# Mutating a nanobody against a CENP-V/GFA domain protein

The target is a CENP-V/GFA domain-containing protein from Pseudomonadota: MSDIYQGSCLCTAVRYELQTAPKAVSHCHCSQCRKGHGALFATYGSVPRGALRILEGADYLTEYPSSESVLRAFCARCGSSLFWSRSQGEFADWISVALATLDTPFTPQKHKHIHLDSAVHGYPHT

The starting binder is a nanobody: QVQLQESGGGLVQAGGSLRLSCAASGNTSNILSTGWYRQAPGKEREFVASIQRRGPAIYADSVKGRFTISRDNAKNTVYLQMNSLKPEDTAVYYCAVRALNTTEGYLVEQYWGQGTQVTVSS

Predicted complex (target, then binder):
Amino acid sequence: MSDIYQGSCLCTAVRYELQTAPKAVSHCHCSQCRKGHGALFATYGSVPRGALRILEGADYLTEYPSSESVLRAFCARCGSSLFWSRSQGEFADWISVALATLDTPFTPQKHKHIHLDSAVHGYPHT
Amino acid sequence: QVQLQESGGGLVQAGGSLRLSCAASGNTSNILSTGWYRQAPGKEREFVASIQRRGPAIYADSVKGRFTISRDNAKNTVYLQMNSLKPEDTAVYYCAVRALNTTEGYLVEQYWGQGTQVTVSS
Repeated sequence: MSDIYQGSCLCTAVRYELQTAPKAVSHCHCSQCRKGHGALFATYGSVPRGALRILEGADYLTEYPSSESVLRAFCARCGSSLFWSRSQGEFADWISVALATLDTPFTPQKHKHIHLDSAVHGYPHT
Repeated sequence: QVQLQESGGGLVQAGGSLRLSCAASGNTSNILSTGWYRQAPGKEREFVASIQRRGPAIYADSVKGRFTISRDNAKNTVYLQMNSLKPEDTAVYYCAVRALNTTEGYLVEQYWGQGTQVTVSS
């Protein structure tokens, strides 16, 4: 398995590359992640900002400031949610990638569910 | 590399209006957002308003309802319409751009204008 992981938005206008494996993989059930993705939860993994390369379509990337320091990047053409980041603070030099948008296979060794108190009840998530 | 040219500042009486302009030049295709910040004497620079290139306008609570940010994409210019000005709005107003630099990863760089003085007399 290469240490290079490629991904894209639904319309493929945005194409990106991770130069290291995503870390700290989590399945986030908070209401912002649910609404931002239209899904029961969102799965993210994090890389240093320098390891995320935009190969094509940077002009389609836009950000939604969902809280004071949180920015959610998505493709303005097709709406795919791609990245999550903080503009300031301890983790500002990291960026989280919506792992469902990877095209390269990636199986994390460790992952966890977070914010389960905000989860939609009645669905299995093990 | 983005260069920003601010204009439209000046002296105005309380209750009056001003319109600030921020014209961007250089590599403008990677701009994610443009915003206005202000700094009063003896105070730290504070956020006023921002507009995303394809998303919403965001305002500080102190200016909501009085200030409006807008953009003219054809001119690469962002405007701040300031109505119902108060002496407390007196500050140097700075335009700032957040731009994506894709050369060395997902790097967001912030570029600043020179500032334009707004003075609101009572």

Residues are numbered sequentially along each chain, not by an antibody scheme. The site comprises target strand residues, including L52, I54 and L61 to P65, and helical residues R49, G50 and A58 to Y60. The binder meets it mainly through CDR2 and CDR3. No design here has been made or assayed; all structures and binding effects are computed. Each mutant is built on and compared with the working design, the best so far.

## 1. N30V and L32V

Making N30V and L32V sharply lowers predicted binding. In CDR1, binder N30 only grazes target A58, and binder L32 grazes target L61 and E63. The mutant cannot be placed reliably on the target. Such light contacts do not explain the loss, although two β-branched valines might reshape the loop. The starting design stays.

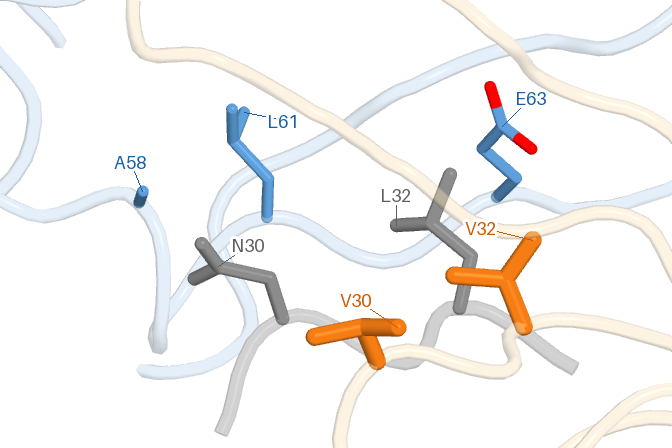
Binder L32V and N30V near target A58, L61 and E63, with old side chains gray, new ones orange and target residues blue. Dashes in these pictures mark polar contacts in a single prediction; the text counts only contacts that most of the models share.

## 2. R98K and T102D

Grafting R98K and T102D onto the working design greatly loosens its modelled grip. In CDR3, binder R98 forms a salt bridge with target E63, and binder T102 rests against target I54. Lysine keeps the charge but lacks arginine's forked hydrogen-bonding group, while aspartate brings a charge to a hydrophobic neighbor. Either could explain why no dependable complex emerges. Both are dropped.

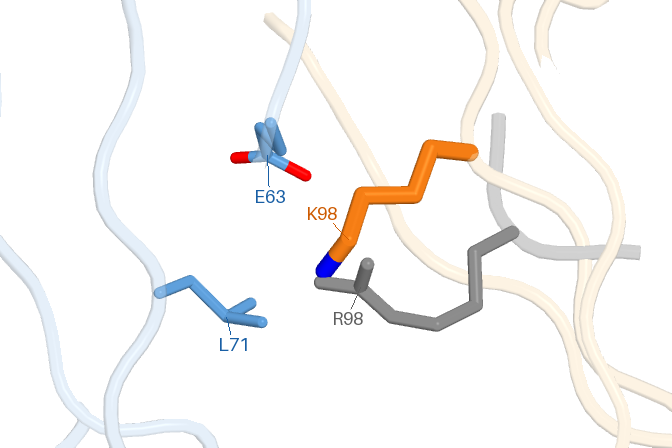
Binder R98K with target E63 and L71.

## 3. R53H and E104W

R53H and E104W together weaken predicted binding severely. Binder R53, in CDR2, hydrogen-bonds to the backbone of target A58, D59 and L61 and lies against D59. Binder E104, in CDR3, only brushes target G50 and R53. The mutant's binding mode is uncertain. Histidine is probably too short to replace arginine's bonds, though the bulky tryptophan may also interfere. Neither is kept.

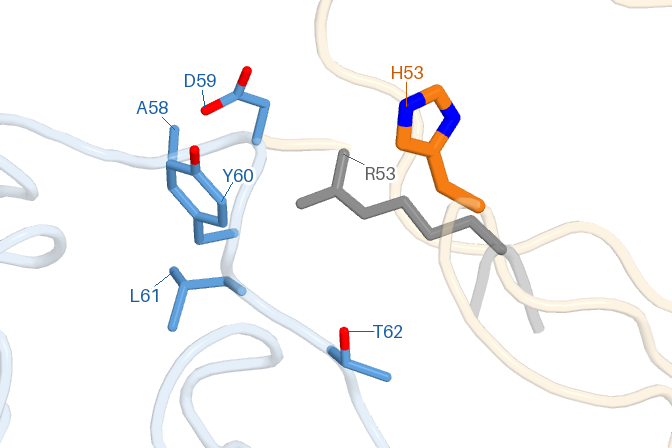
Binder R53H with target A58 through T62.

## 4. S29V and R98E

With S29V and R98E, computed binding deteriorates greatly relative to the working design. Binder S29, in CDR1, has only a marginal contact with target D59. R98E turns the binder's salt-bridge partner for target E63 into a like charge. Repulsion is a plausible reason that no credible pose is found, but the valine's share is unknown. The pair is discarded.

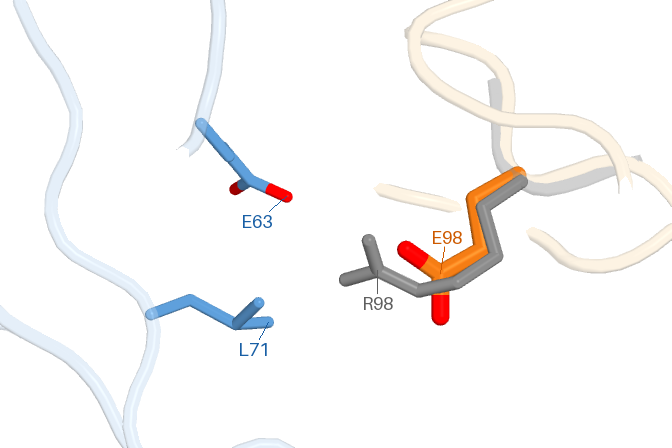
Binder R98E, laid onto the earlier design's pose, with target E63 and L71.

## 5. R53A and G105V

Checked in silico, R53A with G105V looks like a major downgrade. Alanine cannot make the side-chain hydrogen bonds that binder R53 offers the target backbone. Binder G105, in CDR3, skims target R49, G50, L52 and R53, where valine adds bulk and restricts the loop. The complex is not predicted reliably, and either change could be responsible. The working design stands.

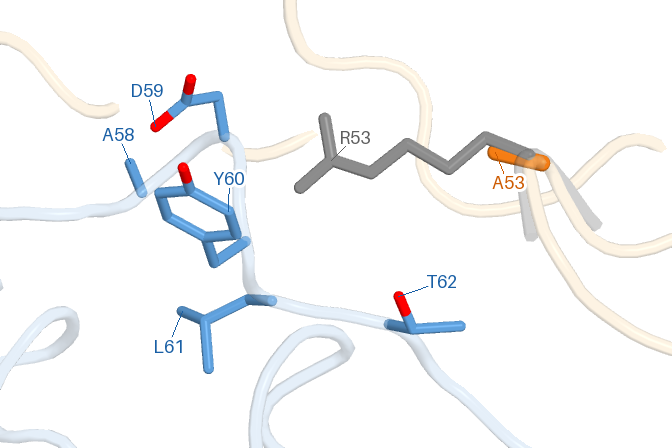
Binder R53A with target A58 through T62.

## 6. R54K and R98K

The predicted effect of R54K and R98K on binding is strongly unfavorable. Binder R54, in CDR2, lies against target Y60, T62 and A76, and binder R98 pairs with target E63. Both charges survive, yet the mutant has no well-defined pose, suggesting that shape or hydrogen-bond geometry matters at one or both positions. Neither lysine is retained.

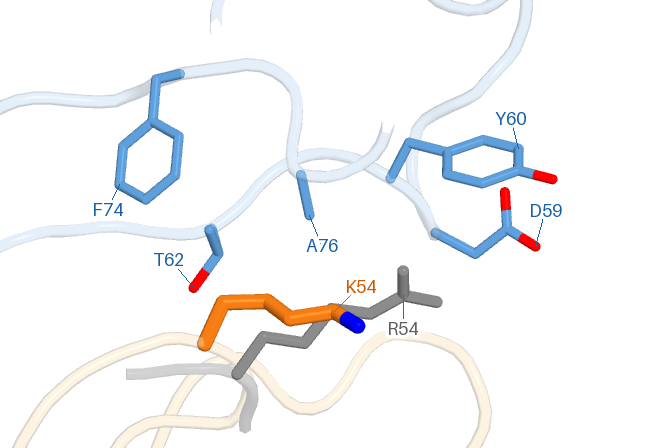
Binder R54K, laid onto the earlier design's pose, with target D59, Y60, T62, F74 and A76.

## 7. P56I and I58V

Introducing P56I and I58V sends predicted binding far down. In CDR2, binder P56 sits against target Y64 and binder I58 against target P65. Both replacements are hydrophobic, but no trustworthy complex results. Valine may fall short of P65, or a β-branched residue at 56 may suit the loop poorly. Both are set aside.

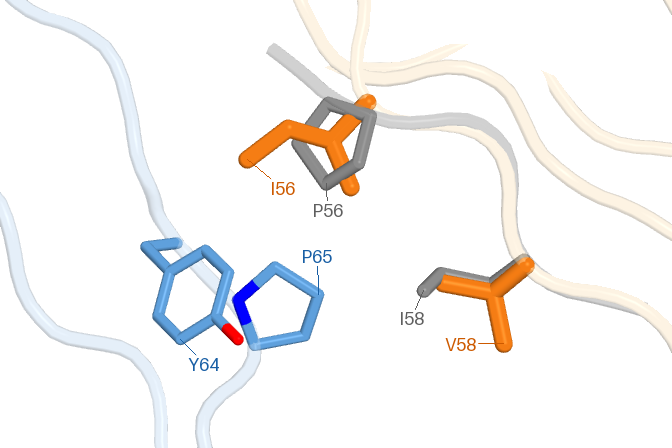
Binder I58V and P56I, laid onto the earlier design's pose, with target Y64 and P65.

## 8. L100F and Y106W

Adding L100F and Y106W is expected to loosen the working design's hold greatly. Binder L100, in CDR3, lightly touches target A58 and L61. Binder Y106 nestles among target L52, I54, F83 and I95, hydrogen-bonds to E63, and pairs its backbone with that of R49 and L52. Both new side chains are larger, and tryptophan lacks the hydroxyl, so crowding or a lost bond may explain the unresolved pose. Neither carries forward.

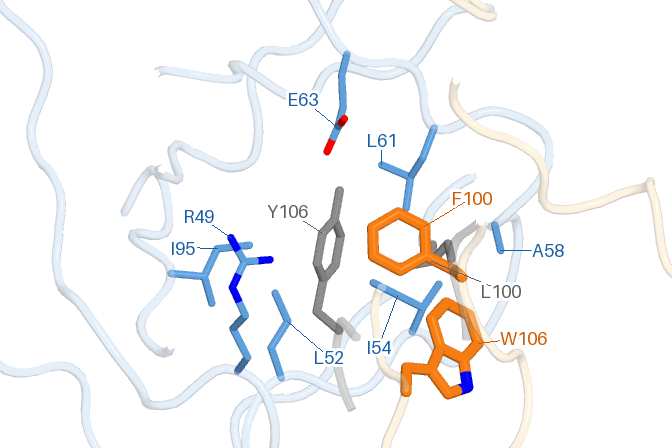
Binder Y106W and L100F, laid onto the earlier design's pose, with target R49, L52, I54, A58, L61, E63 and I95.

## 9. G55R and R98Y

G55R and R98Y weaken modelled binding drastically. Binder G55, in CDR2, just reaches target T62 and may lend the loop flexibility that arginine cannot. Tyrosine at binder position 98 has no charge to pair with target E63. The mutant finds no convincing placement, as with the earlier R98 replacements, though each came with a second mutation. The starting design remains.

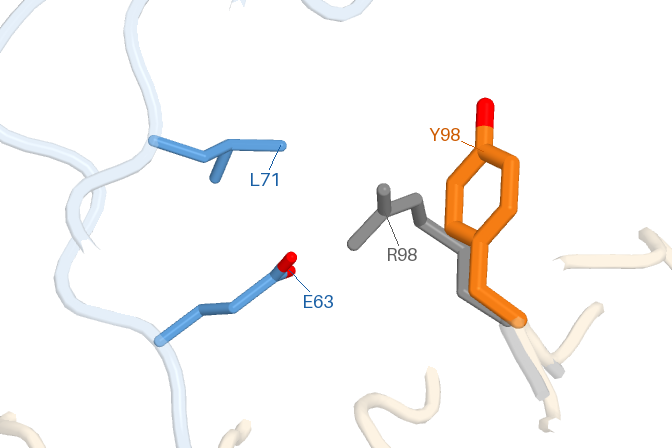
Binder R98Y, laid onto the earlier design's pose, with target E63 and L71.

## 10. R54H and L107I

With R54H and L107I, predicted binding improves on the working design. Binder H54 keeps arginine's packing against target T62 and A76, gives up that with Y60, and adds a hydrogen bond to the D59 backbone. Binder position 107, in CDR3, grazes target R49 before and after.

Elsewhere, binder L32 settles against target E63 and binder Y106 gains a backbone hydrogen bond to target R49, while binder I58 leaves target P65. The compact, polar ring may fit this spot better, but its effect is not isolated. Both mutations enter the working design.

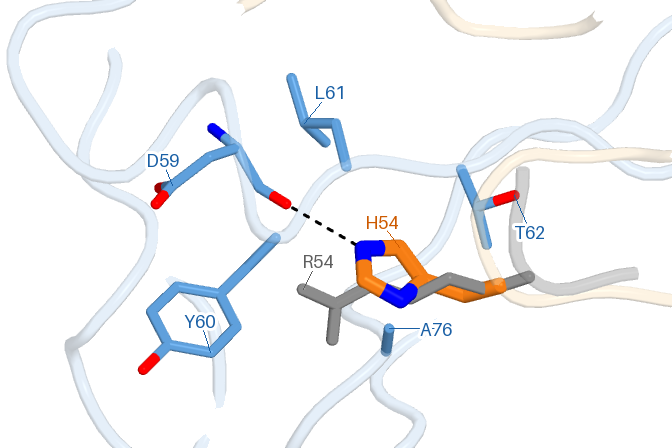
Binder R54H with target D59 through T62 and A76.

## 11. G105Y and Y106I

In the model, G105Y with Y106I looks like a steep downgrade in binding. A large ring replaces binder G105 close to target R49, G50, L52 and R53. At binder position 106, isoleucine stays hydrophobic but offers neither a ring for the patch around target L52 and I54 nor a hydroxyl for E63. Either could account for the lack of a reliable pose. Both are dropped.

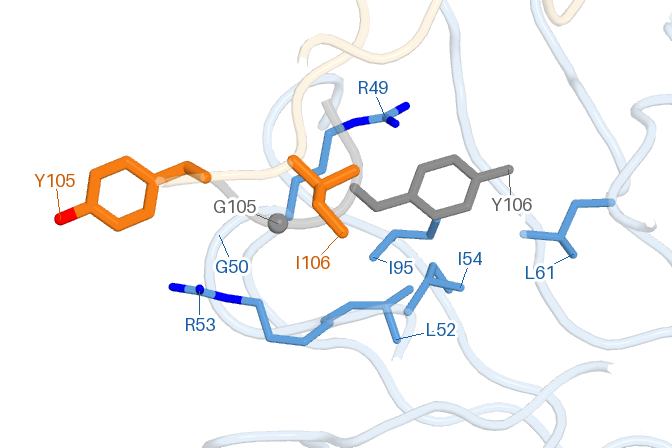
Binder Y106I and G105Y, laid onto the earlier design's pose, with target R49, G50, L52, R53, I54, L61 and I95.

## 12. A57T and E104R

The computed effect of A57T and E104R on binding is favorable. Binder position 57, in CDR2, makes no lasting target contact as either residue. Binder E104 brushes target G50 and R53, whereas R104 brushes only G50. Binder I58 regains its packing against target P65, which may help, but the mutated residues' own contacts do not explain the gain. Both are carried forward.

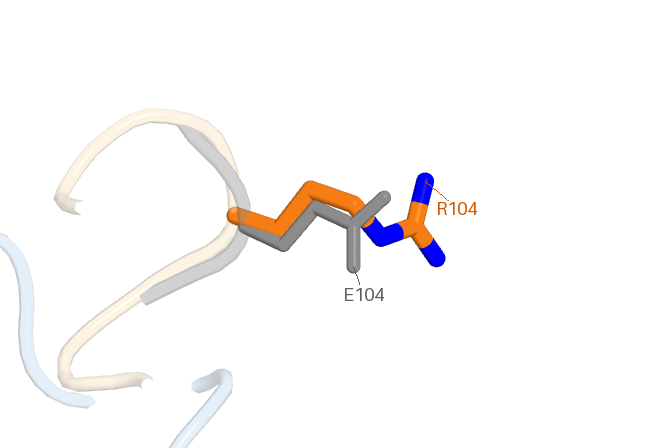
Binder E104R, with no target residue close enough to be drawn.

## 13. P56L and L100I

Making P56L and L100I raises predicted binding. Binder L56 lies against target Y64, as proline does, and binder position 100 keeps its faint contact with target L61. Leucine may cover the aromatic ring better, although the unchanged partners leave the cause open. The result also shows that proline is dispensable at 56. Both mutations join the working design.

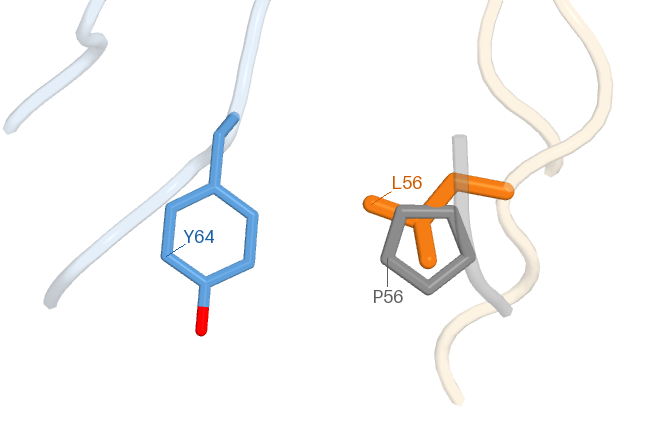
Binder P56L with target Y64.

## 14. T28I and I58F

Grafting T28I and I58F onto the working design loosens its predicted grip. Binder position 28, in CDR1, has no steady target contact either way. Binder F58 extends isoleucine's contact with target P65 to T62 and Y64, and the pose shifts.

Binder L32 moves from target E63 to A58, binder S33 hydrogen-bonds to target E63, and binder Y37 meets target S87. However, binder R53 loses its hydrogen bonds to the backbone of target A58 and L61. The larger ring may pry CDR2 out of position, at a cost the new contacts do not repay. The mutant is not kept.

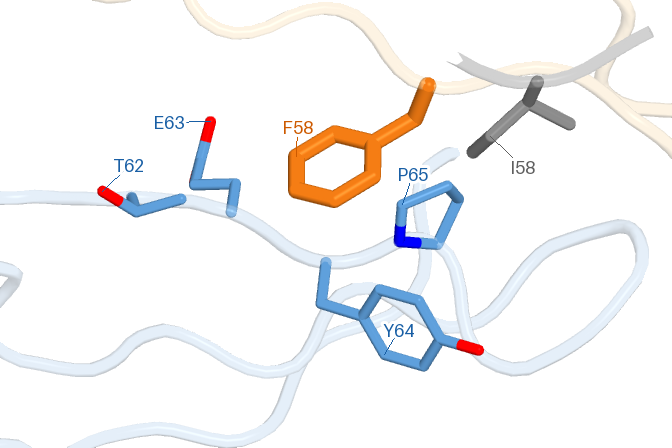
Binder I58F with target T62 through P65.

## 15. T102S and Y106F

T102S and Y106F weaken computed binding substantially. Serine removes a methyl group from binder T102, which rests on target I54. Phenylalanine keeps the ring of binder Y106 but removes the hydroxyl suited to target E63. These small deletions leave the pose undetermined, suggesting that at least one of the two groups matters. The working design is unchanged.

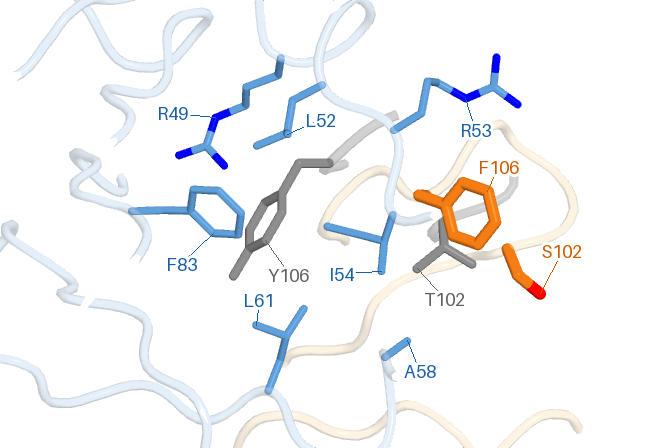
Binder Y106F and T102S, laid onto the earlier design's pose, with target R49, L52, R53, I54, A58, L61 and F83.

## 16. T28I and I100L

With T28I and I100L, modelled binding improves over the working design. Binder I28 again makes no steady target contact. Restoring leucine at binder position 100 adds a light touch on target A58 to that on L61, too little to explain the gain clearly. T28I is evidently tolerated here, which points toward I58F as the liability in mutant 14. Both mutations are adopted.

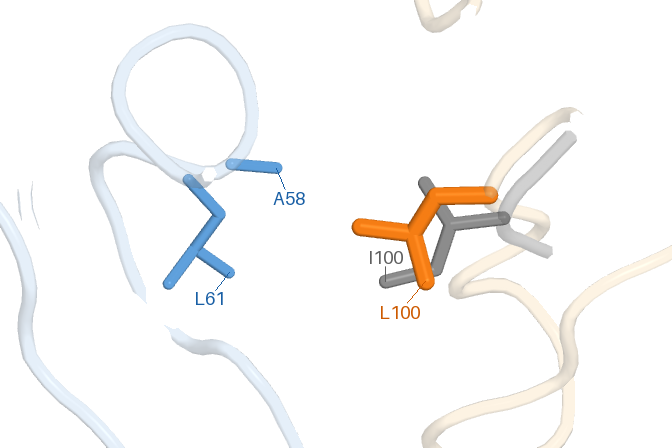
Binder I100L with target A58 and L61.

## 17. L56Q and L100I

Checked computationally, L56Q with L100I looks like a large step down in binding. Binder L56 lies against target Y64 and binder L100 grazes target A58 and L61; the mutant has no dependable pose. Because I100 is tolerated in mutant 13, the likelier cause is polar glutamine replacing a hydrophobic partner for Y64. Neither change is kept.

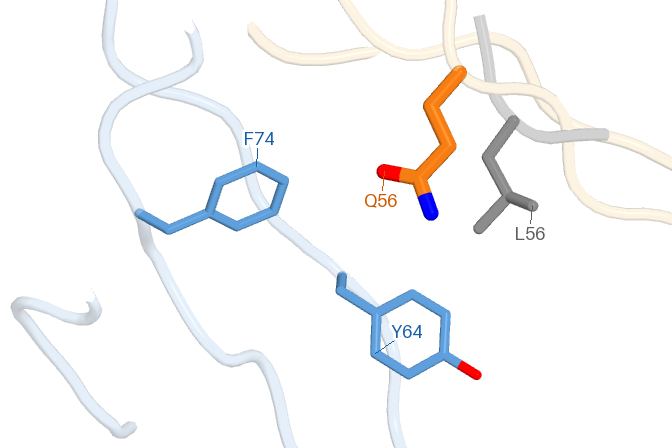
Binder L56Q with target Y64 and F74.

## 18. R104K and G105S

The expected effect of R104K and G105S on binding is strongly unfavorable. Binder R104 brushes target G50 and R53, whereas K104 forms a backbone-to-backbone hydrogen bond with target I54. Binder G105 skims target R49, G50, L52 and R53, whereas S105 skims L52 and I54.

The pose shifts. Binder H54 trades target F74 for A76, and binder I58 gains target Y64, but binder Q52 leaves target P65 and binder R53 stops packing against target T62. Losing glycine may reposition CDR3 and disturb CDR2 in turn, though lysine could contribute. Both are discarded.

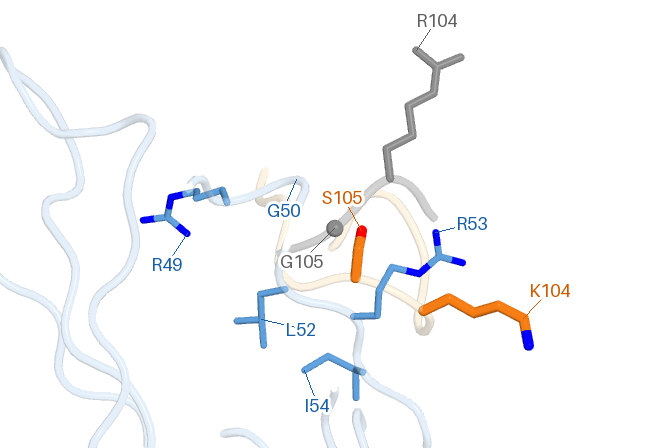
Binder G105S and R104K with target R49, G50, L52, R53 and I54.

## The final design

The best design is mutant 16: QVQLQESGGGLVQAGGSLRLSCAASGNISNILSTGWYRQAPGKEREFVASIQRHGLTIYADSVKGRFTISRDNAKNTVYLQMNSLKPEDTAVYYCAVRALNTTRGYIVEQYWGQGTQVTVSS

It carries T28I, R54H, P56L, A57T, E104R and L107I. Its modelled interface is confident, and its predicted binding is far better than that of the starting design.

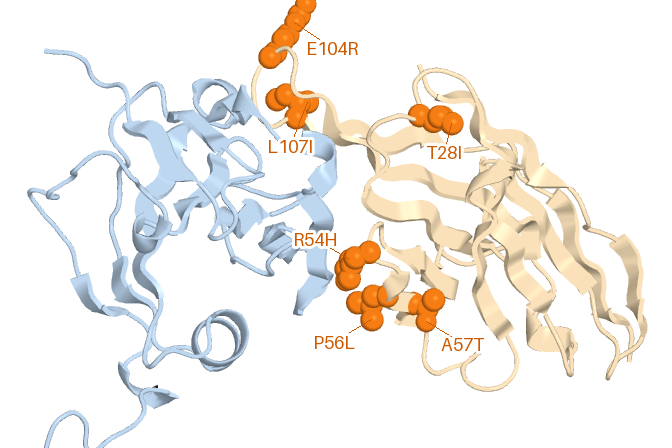
The final complex, with the target pale blue, the binder pale orange and side chains that differ from the start as orange spheres.

## What this target wants

Because mutations come in pairs, preferences at single positions are inferences. In CDR3, the predictions favor binder Y106, with its ring among target L52, I54, F83 and I95 and its backbone bonded to R49 and L52. They also favor binder R98 for the salt bridge with target E63, T102 against target I54, and glycine at 105. Binder T103 adds a backbone hydrogen bond to target R53, and binder L32 in CDR1 rests against target E63.

In CDR2, they favor binder R53, whose long side chain reaches the backbone of target A58, D59 and L61. Histidine suits position 54, where it finally hydrogen-bonds to target T62 and lies against T62 and F74. Binder L56 offers a hydrophobic surface to target Y64, while binder Q52 and I58 cover target P65.

The predictions argue against replacing binder R53, R98, T102, G105 or Y106, even with close chemical relatives. They also disfavor glutamine at 56 and a smaller or bulkier residue at 58. Extra contacts are not expected to help when they shift the pose and cost established ones.